The target is a SURF1-like protein from Bosea.

Target sequence: MRRLSLWTLPVVLALGLFLQSYENAWEWWRSRELFAREVPASAAASLGGAEWKLTGLRRVAERSDGRAVMLLDMEAVVRDPEAFALLPCRLVLEAPDGRRWSPQFLTPSEVNRLPERRGLTIPTCTQALASKPAAGATLRIGEGFVLPAGTAGEVRPVLSLPAERPRYLRFQVPG

Starting minibinder: KKIKKKILQKIMKIVIKMKEKLQKMKNKADENPEDKELYKIVQMMEKILKKIYKKIQKLLEEI

Predicted starting complex, target first:
């Protein structure tokens, strides 16, 4: 009987466990948004085949339960329509402690009632990406958020696209 | 595979179109606050569609 067979089983098991752990760690690493690029106020930055610019972040209303309704306005200038492919967009508001709020699935009523938005349909980020705009197109993007009123003044917009992970953008807010 | 990604992208486009229609229904409800049944319908449809949207979104991110 070859004594190497008795040692190959522990080695194969250790290698299997290591490879499984490596794959889990790699998936964890790849799914993280690790490399923030800080975008100065009123500046544009490239991500996902477009140049993105923060055009507004404001508190629209405060609800009776102590939550603020926020409106985030962005512009995207498309440079590479194929890289600007139909993919889910992640545009969130982030507090300094790392807490994040996702946009409301439907635009909040407080935002819809704004006089400047009457009769207008401003797409969300994912809708804009799905429209397959031509190179050079400028897209207006609007997202509504509901978050605690105490955090409304300290949140920053964060834009990530799955294809660009772990890279993402954090926008500085004017003022 | 490429085929799975193309199918999911087609489904996501349909879900986005449904979201657009639901947003129009919500806008109508916001203009006519006396129609409380429309708000209830919009809220119920939003819960369902949001779950589907998030599921498709997650699947696309894994590919």
């Amino acid at each position: 009987m070859r004594r190497l067979s008795l040692w190959t089983l522990p080695v194969v098991l250790a290698l299997g466990l290591f490879l499984q752990s490596y794959e889990n760690a790699w998936e964890w690493w790849r799914s993280r948004e690790l490399f923030a690029r800080e975008v100065p106020a009123s500046a544009a930055a490239s991500l996902g085949g477009a140049e993105w610019k923060l055009t507004g972040l404001r508190r629209v209303a405060e609800r009776s339960d102590g939550r603020a309704v926020m409106l985030l306005d962005m512009e995207a200038v498309v440079r590479d329509p194929e890289a600007f492919a139909l993919l889910p967009c992640r545009l969130v508001l982030e507090a300094p402690d790392g807490r994040r709020w996702s946009p409301q699935f439907l635009t909040p009523s407080e935002v819809n009632r704004l006089p400047e938005r009457r009769g207008l349909t401003i797409p969300t980020c994912t809708q804009a990406l799905a429209s397959k705009p031509a190179a050079g197109a400028t897209l207006r993007i609007g997202e509504g958020f509901v978050l605690p009123a105490g955090t409304a003044g300290e949140v920053r917009p964060v834009l990530s696209l799955p294809a660009e992970r772990p890279r993402y953008l954090r926008f500085q807010v004017p003022g | 595979k490429k085929i799975k990604k193309k199918i999911l992208q087609k489904i996501m486009k349909i879900v986005i179109k449904m979201k657009e229609k639901l947003q129009k229904m919500k806008n109508k409800a916001d203009e006519n606050p006396e129609d409380k049944e429309l708000y209830k319908i919009v809220q119920m449809m939003e819960k369902i569609l949001k779950k589907i949207y998030k599921k498709i979104q997650k699947l696309l991110e894994e590919i």

All structures and binding outcomes described here are computed predictions, not measurements.

The first step applies E20S+E46K+E61Y to the starting design, the initial template. Binder E20 grazes target Q127 and E46 rests on target L106, while E61 touches target P88 and P162 and forms salt bridges with R90 and R165. The combination is predicted to be harmless, and the template stays. S20 hydrogen-bonds to Q127, K46 keeps L106, and Y61 lies against R90, P162 and R165, bonding to target E33 and S160. These gains may offset the lost salt bridges.

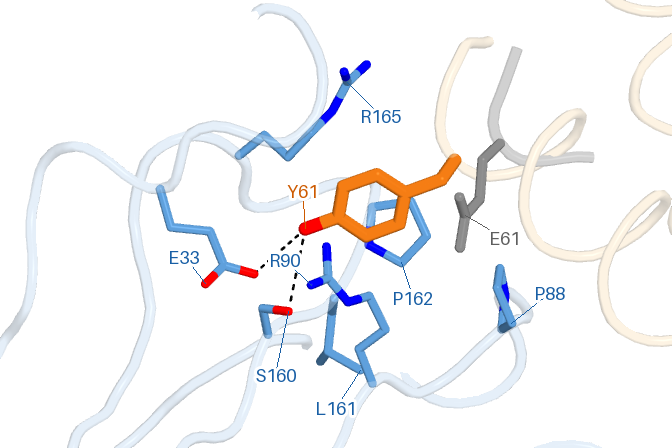
E61Y near target E33, R90, S160, P162 and R165, with the old side chain gray, the new one orange and target residues blue. Only one of the repeated predictions is pictured each time, with dashes for its possible hydrogen bonds; a bond that most other predictions lack is treated as absent in the text.

Next comes K13V+K26L+D30S. K13 touches target L86, near the like charge of K132. K26 lies on target L106 and hydrogen-bonds to S109 and the T107 backbone, and D30 bonds to target S109 and N112. This design is predicted to bind more weakly. V13 loses contact, L26 keeps only L106, and S30 merely brushes the surface, so the shorter side chains probably give up too many polar contacts at once.

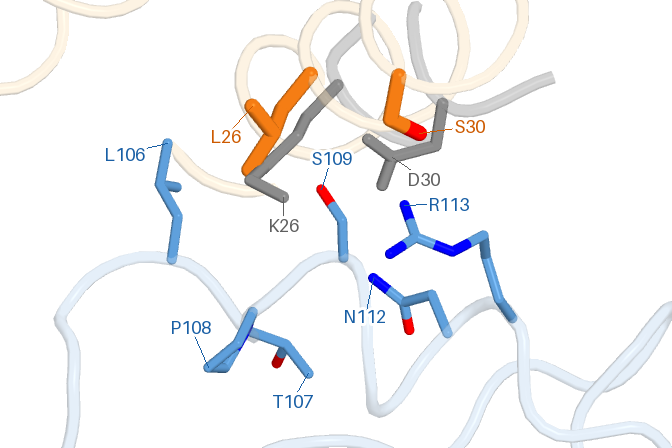
K26L and D30S beside target L106, T107, S109 and N112.

K13R+D30A+L49F revisits the contacts with target L86, S109 and N112, and alters L49, which meets target F105 from the binder's second helix. It is predicted to impair binding. R13 reaches the backbone of target A85 and A130, and F49 stays on F105, but A30 makes no lasting contact. Losing D30's hydrogen bonds, as in the previous step, is a plausible cost.

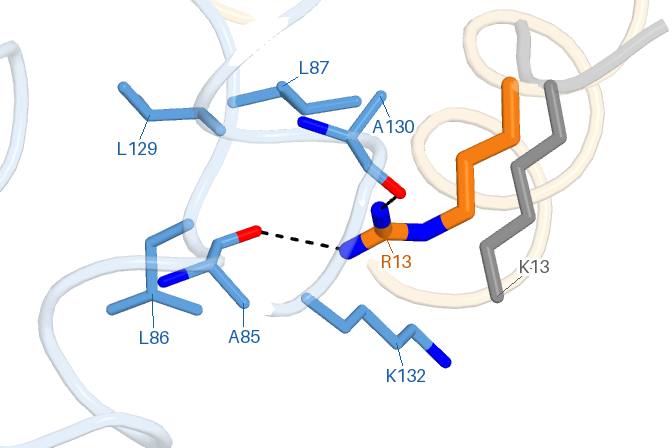
K13R among target A85, L87, A130 and K132.

E20A+E46R replaces the glutamates that skim target Q127 and rest on target L106. Predicted binding is essentially unchanged, and the template stands. A20 and R46 make the same contacts as their predecessors, suggesting that neither negative charge is needed.

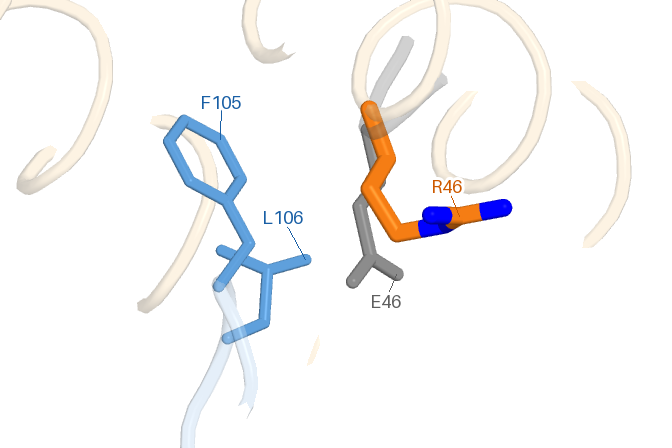
E46R next to target F105 and L106.

In Y39E+Q57R+E61D, the outgoing Y39 grazes target R113, Q57 lies against target P88, and E61 pairs with target R90 and R165. The set is predicted to be neutral and is not kept. E39 loses contact, R57 adds a hydrogen bond to the target C89 backbone, and the shorter D61 retains only the R165 salt bridge. Gains and losses may cancel.

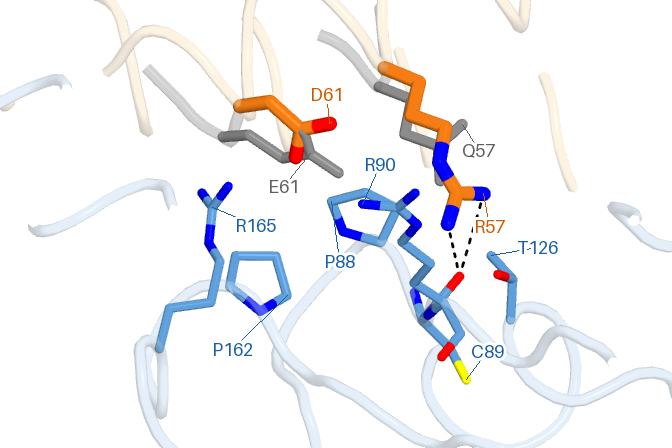
E61D and Q57R near target P88, C89, R90 and R165.

Q23R+L49V+K50W changes Q23, which sits against target L106 and T107 and hydrogen-bonds to T107's side chain and backbone, along with L49 and K50, both on target F105. The result is predicted to bind far more weakly. V49 and W50 still meet F105, but R23 hardly reaches the target and the binder shifts position. Glutamine's compact amide likely fits where arginine cannot, although the bulky tryptophan could also drive the shift.

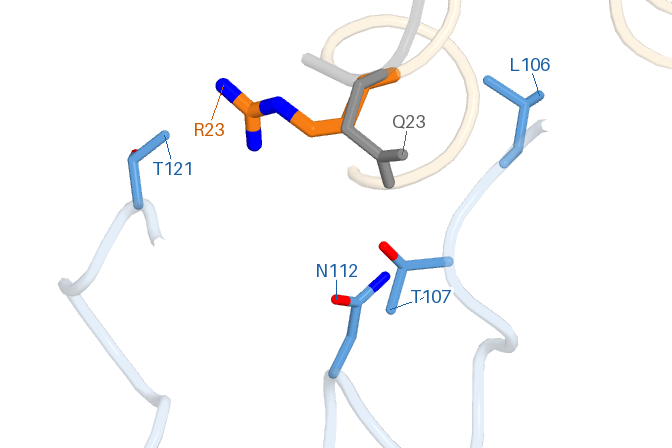
Q23R with target L106, T107, N112 and T121.

The next step is K19E+K26D+L49Y. K19 lies along target F105 and hydrogen-bonds to its backbone, K26 bonds to target T107 and S109, and L49 touches F105. These substitutions are predicted to be very harmful. Y49 keeps F105 and E19 finds target Q127, but both lysines' hydrogen bonds vanish. Carboxylates cannot donate to backbone carbonyls, which probably makes them poor partners for this target loop.

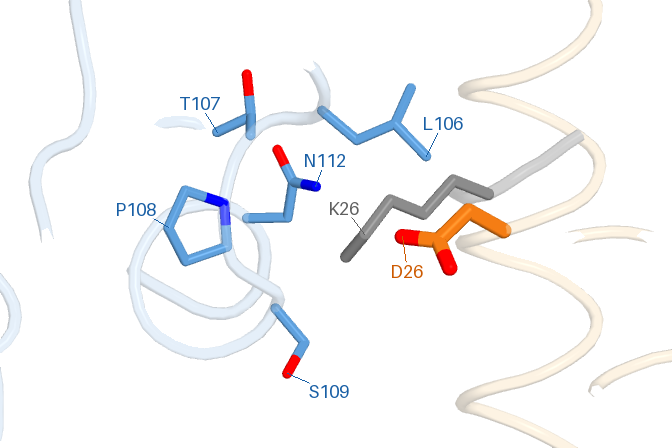
K26D beside target L106, T107 and S109.

D30E+E46F+E61D alters the acids that contact target S109 and N112, L106, and R90 and R165, respectively. Binding is predicted to weaken. F46 spans target F105 and L106, but E30 loses N112 and D61 loses R90. Since E61D was tolerated in another combination, suspicion falls on the other two; aspartate's length may matter at position 30.

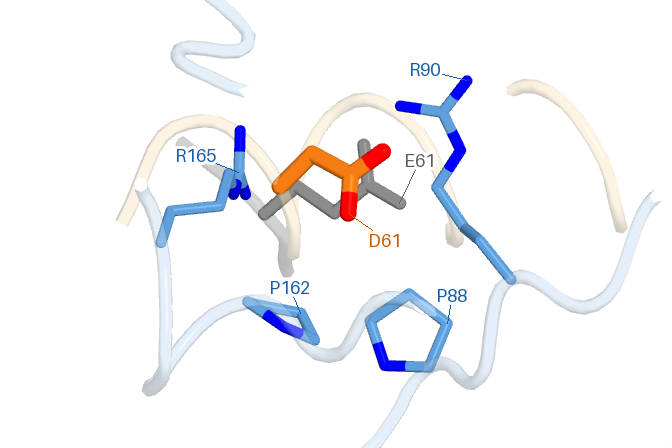
E61D near target P88, R90, P162 and R165.

K19E+E20L replaces the lysine bonded to the target F105 backbone and the glutamate skimming target Q127. The pair is predicted to be harmful. L20 settles against Q127, while E19 still touches F105 but lacks the hydrogen bond. Position 20 has been tolerant so far, so the missing donor at 19 is the likelier cause.

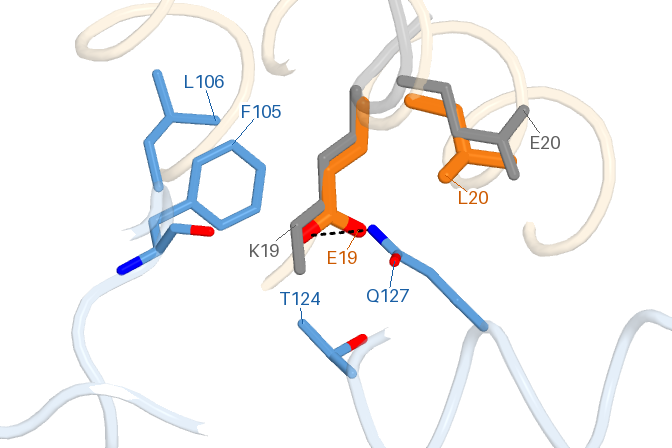
K19E and E20L with target F105 and Q127.

With E46K+L49I+I63M, the changes fall on the residues touching target L106 and F105, and on the terminal I63, which has no stable contact. This design is predicted to bind more tightly and becomes the template. The three new residues repeat the old contact pattern, so their own contacts do not explain the gain. Elsewhere, binder Q9 and M12 now engage target L87, with Q9 bonding to its backbone, which may reflect slightly different seating of the first helix.

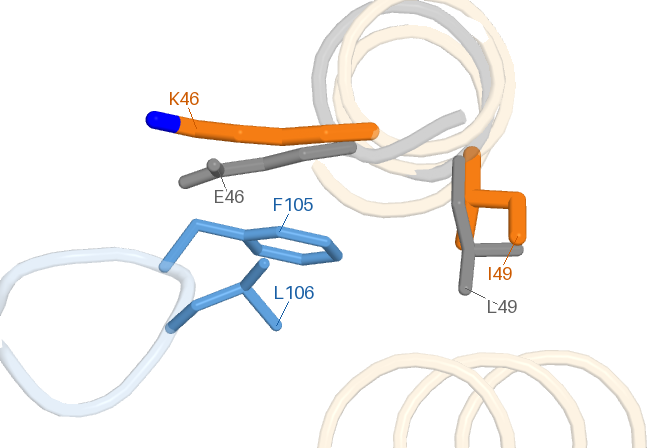
E46K and L49I against target F105 and L106.

K19L+L22F+Q57A alters K19, bonded to the target F105 backbone, L22, on target L106, and Q57, on target P88. It is predicted to impair binding severely. Each replacement still touches the same partner, but L19 cannot hydrogen-bond, and binder Q9 loses target L87. The missing bond and a larger ring at 22 could both contribute.

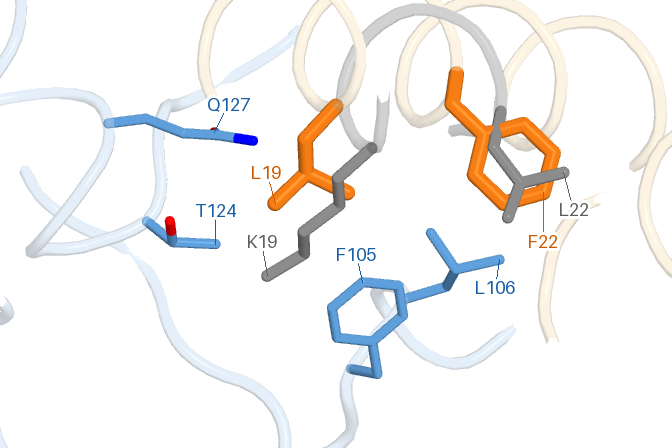
K19L and L22F near target F105 and L106.

In I16D+E61D, the original I16 nestles among target L87, T126, Q127 and A130, while E61 touches target P88 and bonds to R90 and R165. Much weaker binding is predicted. Both aspartates make only glancing contact, and binder Q9 and M12 let go of L87. Putting a charge in the largely nonpolar site around position 16 is probably the main penalty, given that E61D was once tolerated.

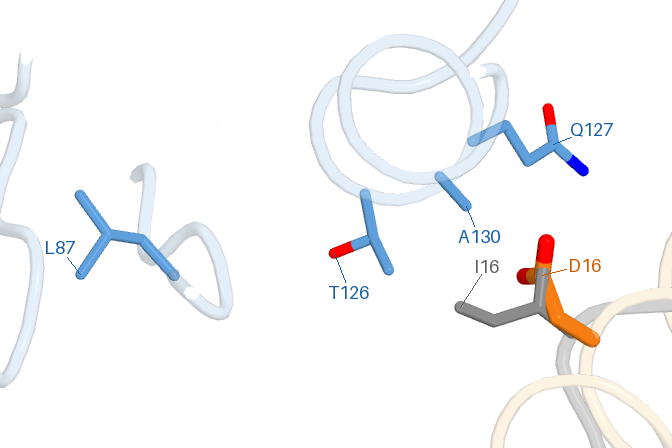
I16D among target L87, T126, Q127 and A130.

K46V+E61Y replaces the lysine on target L106 and the glutamate paired with target R90. The design is predicted to bind more weakly. V46 meets target F105 and L106, and Y61 spreads over target P88, R90, S160 to P162 and R165, bonding to E33 and S160. Yet the salt bridge goes, as does binder Q9's hold on L87. A broader footprint here apparently fails to repay those losses or the change at 46.

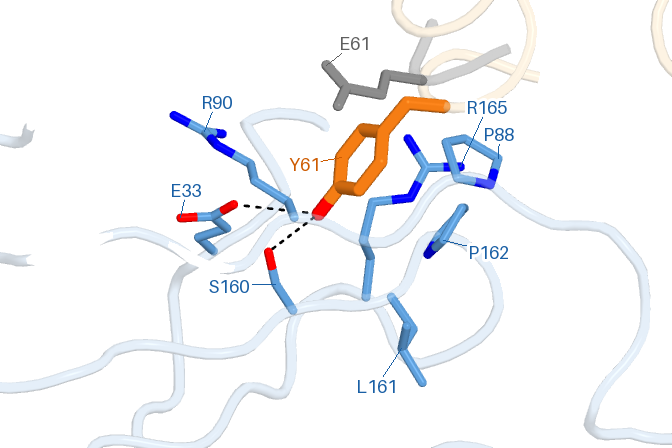
E61Y with target E33, P88, R90, S160, P162 and R165.

K5R+K13R+K26F changes three lysines: K5 has no lasting contact, K13 touches target L87, and K26 lies on target L106 while bonding to T107 and S109. The step is predicted to be helpful, and all three enter the template. R5 stays free, F26 keeps L106 without the hydrogen bonds, and binder D30 gains a salt bridge to target R113. R13 bonds to the backbone of target A85 and A130, and this bridging may outweigh repulsion from nearby target K132. Its earlier setback came alongside D30A+L49F.

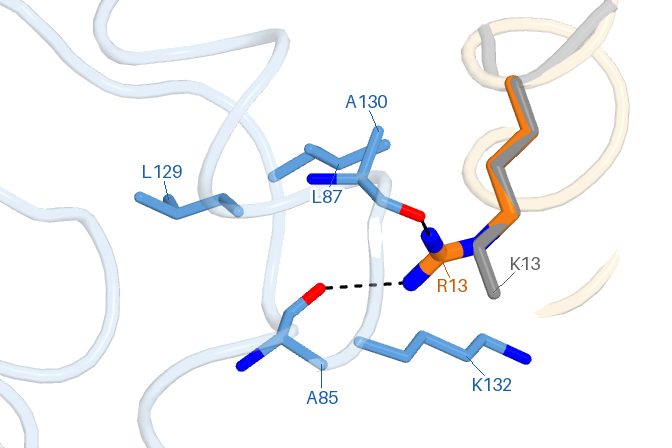
K13R beside target A85, L87, A130 and K132.

R13K+M63A alters that bridging arginine and M63, which now makes a backbone hydrogen bond with target R165. The pair is predicted to impair binding. K13 only brushes target A130, A63 loses contact, and binder Q9 and I16 lose target L87. This supports the idea that arginine's broad guanidinium group holds this region together, although M63A may share the cost.

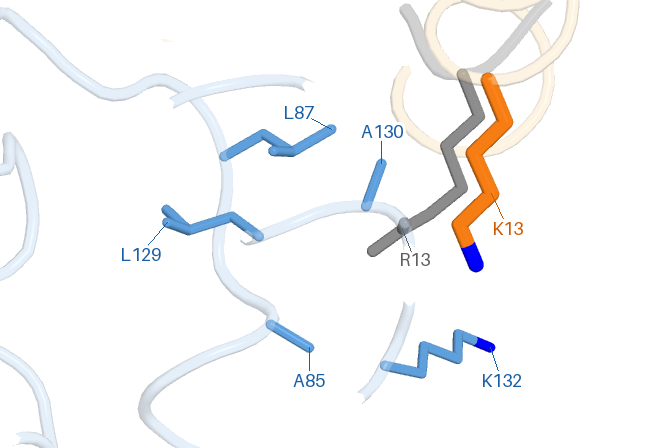
R13K near target A85, L87, A130 and K132.

K19R+K46N substitutes the lysines on target F105 and L106. It is predicted to be harmless, leaving the template as it is. R19 preserves the F105 backbone bond and adds bonds to target T107 and Q127, while N46 keeps L106. Unlike glutamate or leucine, arginine supplies the positively charged donor that position 19 seems to need, though the extra bonds bring no net gain.

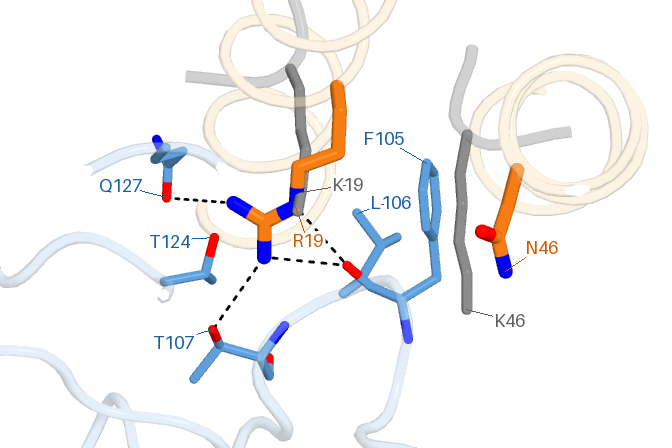
K19R and K46N with target F105, L106, T107 and Q127.

K1S+E20I changes the N-terminal residue, which is clear of the target, and E20, now resting against target Q127. Tighter binding is predicted, and both substitutions are carried forward. S1 remains free and I20 keeps Q127, so no new contact explains the gain. A nonpolar side chain may be easier to bury there than a carboxylate; leucine was tried only together with K19E.

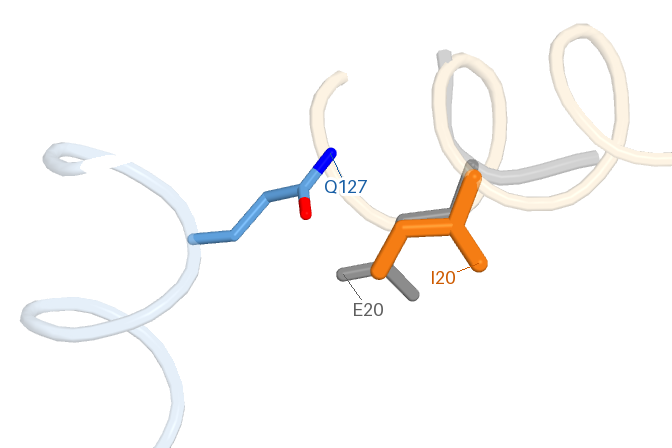
E20I against target Q127.

In Q9F+L22F+L60M, Q9 starts out touching target L86 and L87 and bonding to the L87 backbone, L22 lies on target L106, and L60 on target L87 and P88. The set is predicted to be strongly harmful. F9 reaches target A83, F84, A130 and K132 but forfeits the hydrogen bond, F22 keeps L106, and M60 loses P88. Binder M12 and R13 also lose L87, suggesting that the ring at 9 displaces its neighbours. L22F, present in another large setback, is also suspect.

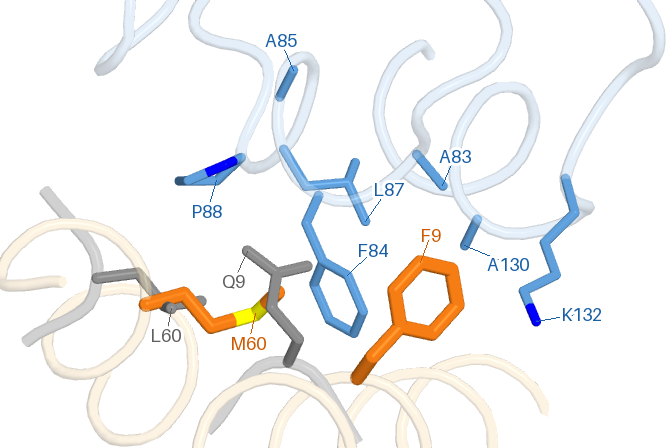
Q9F and L60M around target F84, L87, P88, A130 and K132.

F26K+Y53F+Q57R replaces the residues lying on target L106, F105 and P88, respectively. It is predicted to bind more weakly. K26 recovers its bonds to target T107 and S109, F53 touches F105 and T126, and R57 stays on P88, but binder Q9 and M12 lose target L87. Restoring lysine's hydrogen bonds is thus not enough, and an aromatic cover for L106 may be worth more, though the other substitutions cloud the comparison.

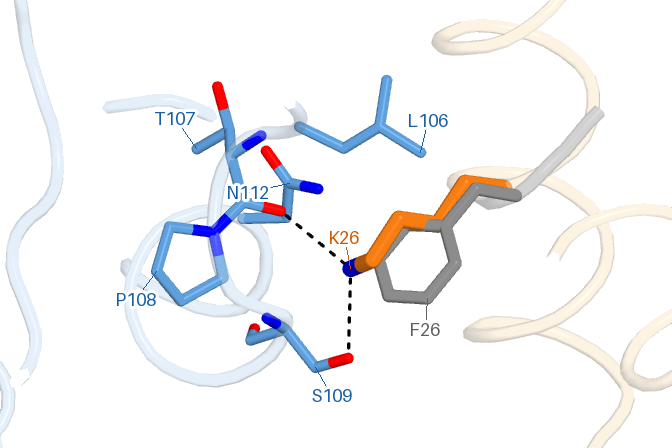
F26K beside target L106, T107 and S109.

The best design carries K1S+K5R+K13R+E20I+K26F+E46K+L49I+I63M. It is predicted to bind far more tightly than the start, with a confidently modelled interface.

Final sequence: SKIKRKILQKIMRIVIKMKIKLQKMFNKADENPEDKELYKIVQMMKKIIKKIYKKIQKLLEEM

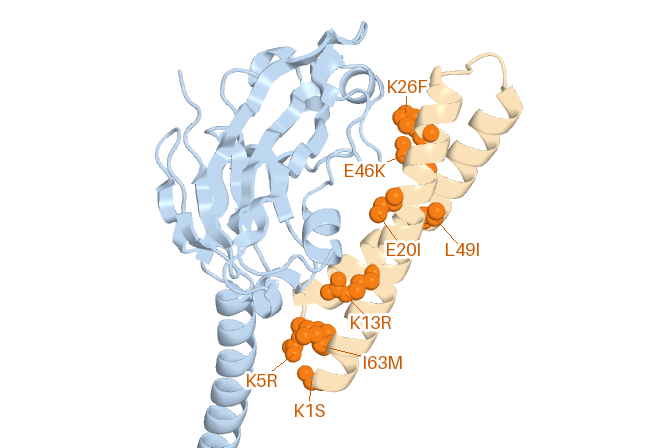
The final complex, with the target pale blue, the binder pale orange and side chains that differ from the start as orange spheres.

The predictions favor a binder that covers two hydrophobic patches and hydrogen-bonds to the exposed backbone beside them, with the caution that every substitution was tested in combination. At target L87 and P88, they favor glutamine at binder position 9, arginine at 13 to bridge A85 and A130, and nonpolar M12, I16 and L60, with I20 against nearby Q127. At target F105 and L106, they favor lysine or arginine at 19, glutamine at 23, and L22, F26, I49 and Y53 as cover. Toward the edges, aspartate at 30 suits target S109, N112 and R113, and no replacement clearly betters glutamate at 61. Position 46 accepts several polar side chains.

The predictions argue against acids at 16, 19 and 26, removing the donor at 19, and changing D30. Added bulk at 9, 22, 23 or 50 appears only in much weaker modelled binders. Extra contacts from one large side chain are a poor guide, especially when the first helix loses its hold on target L87.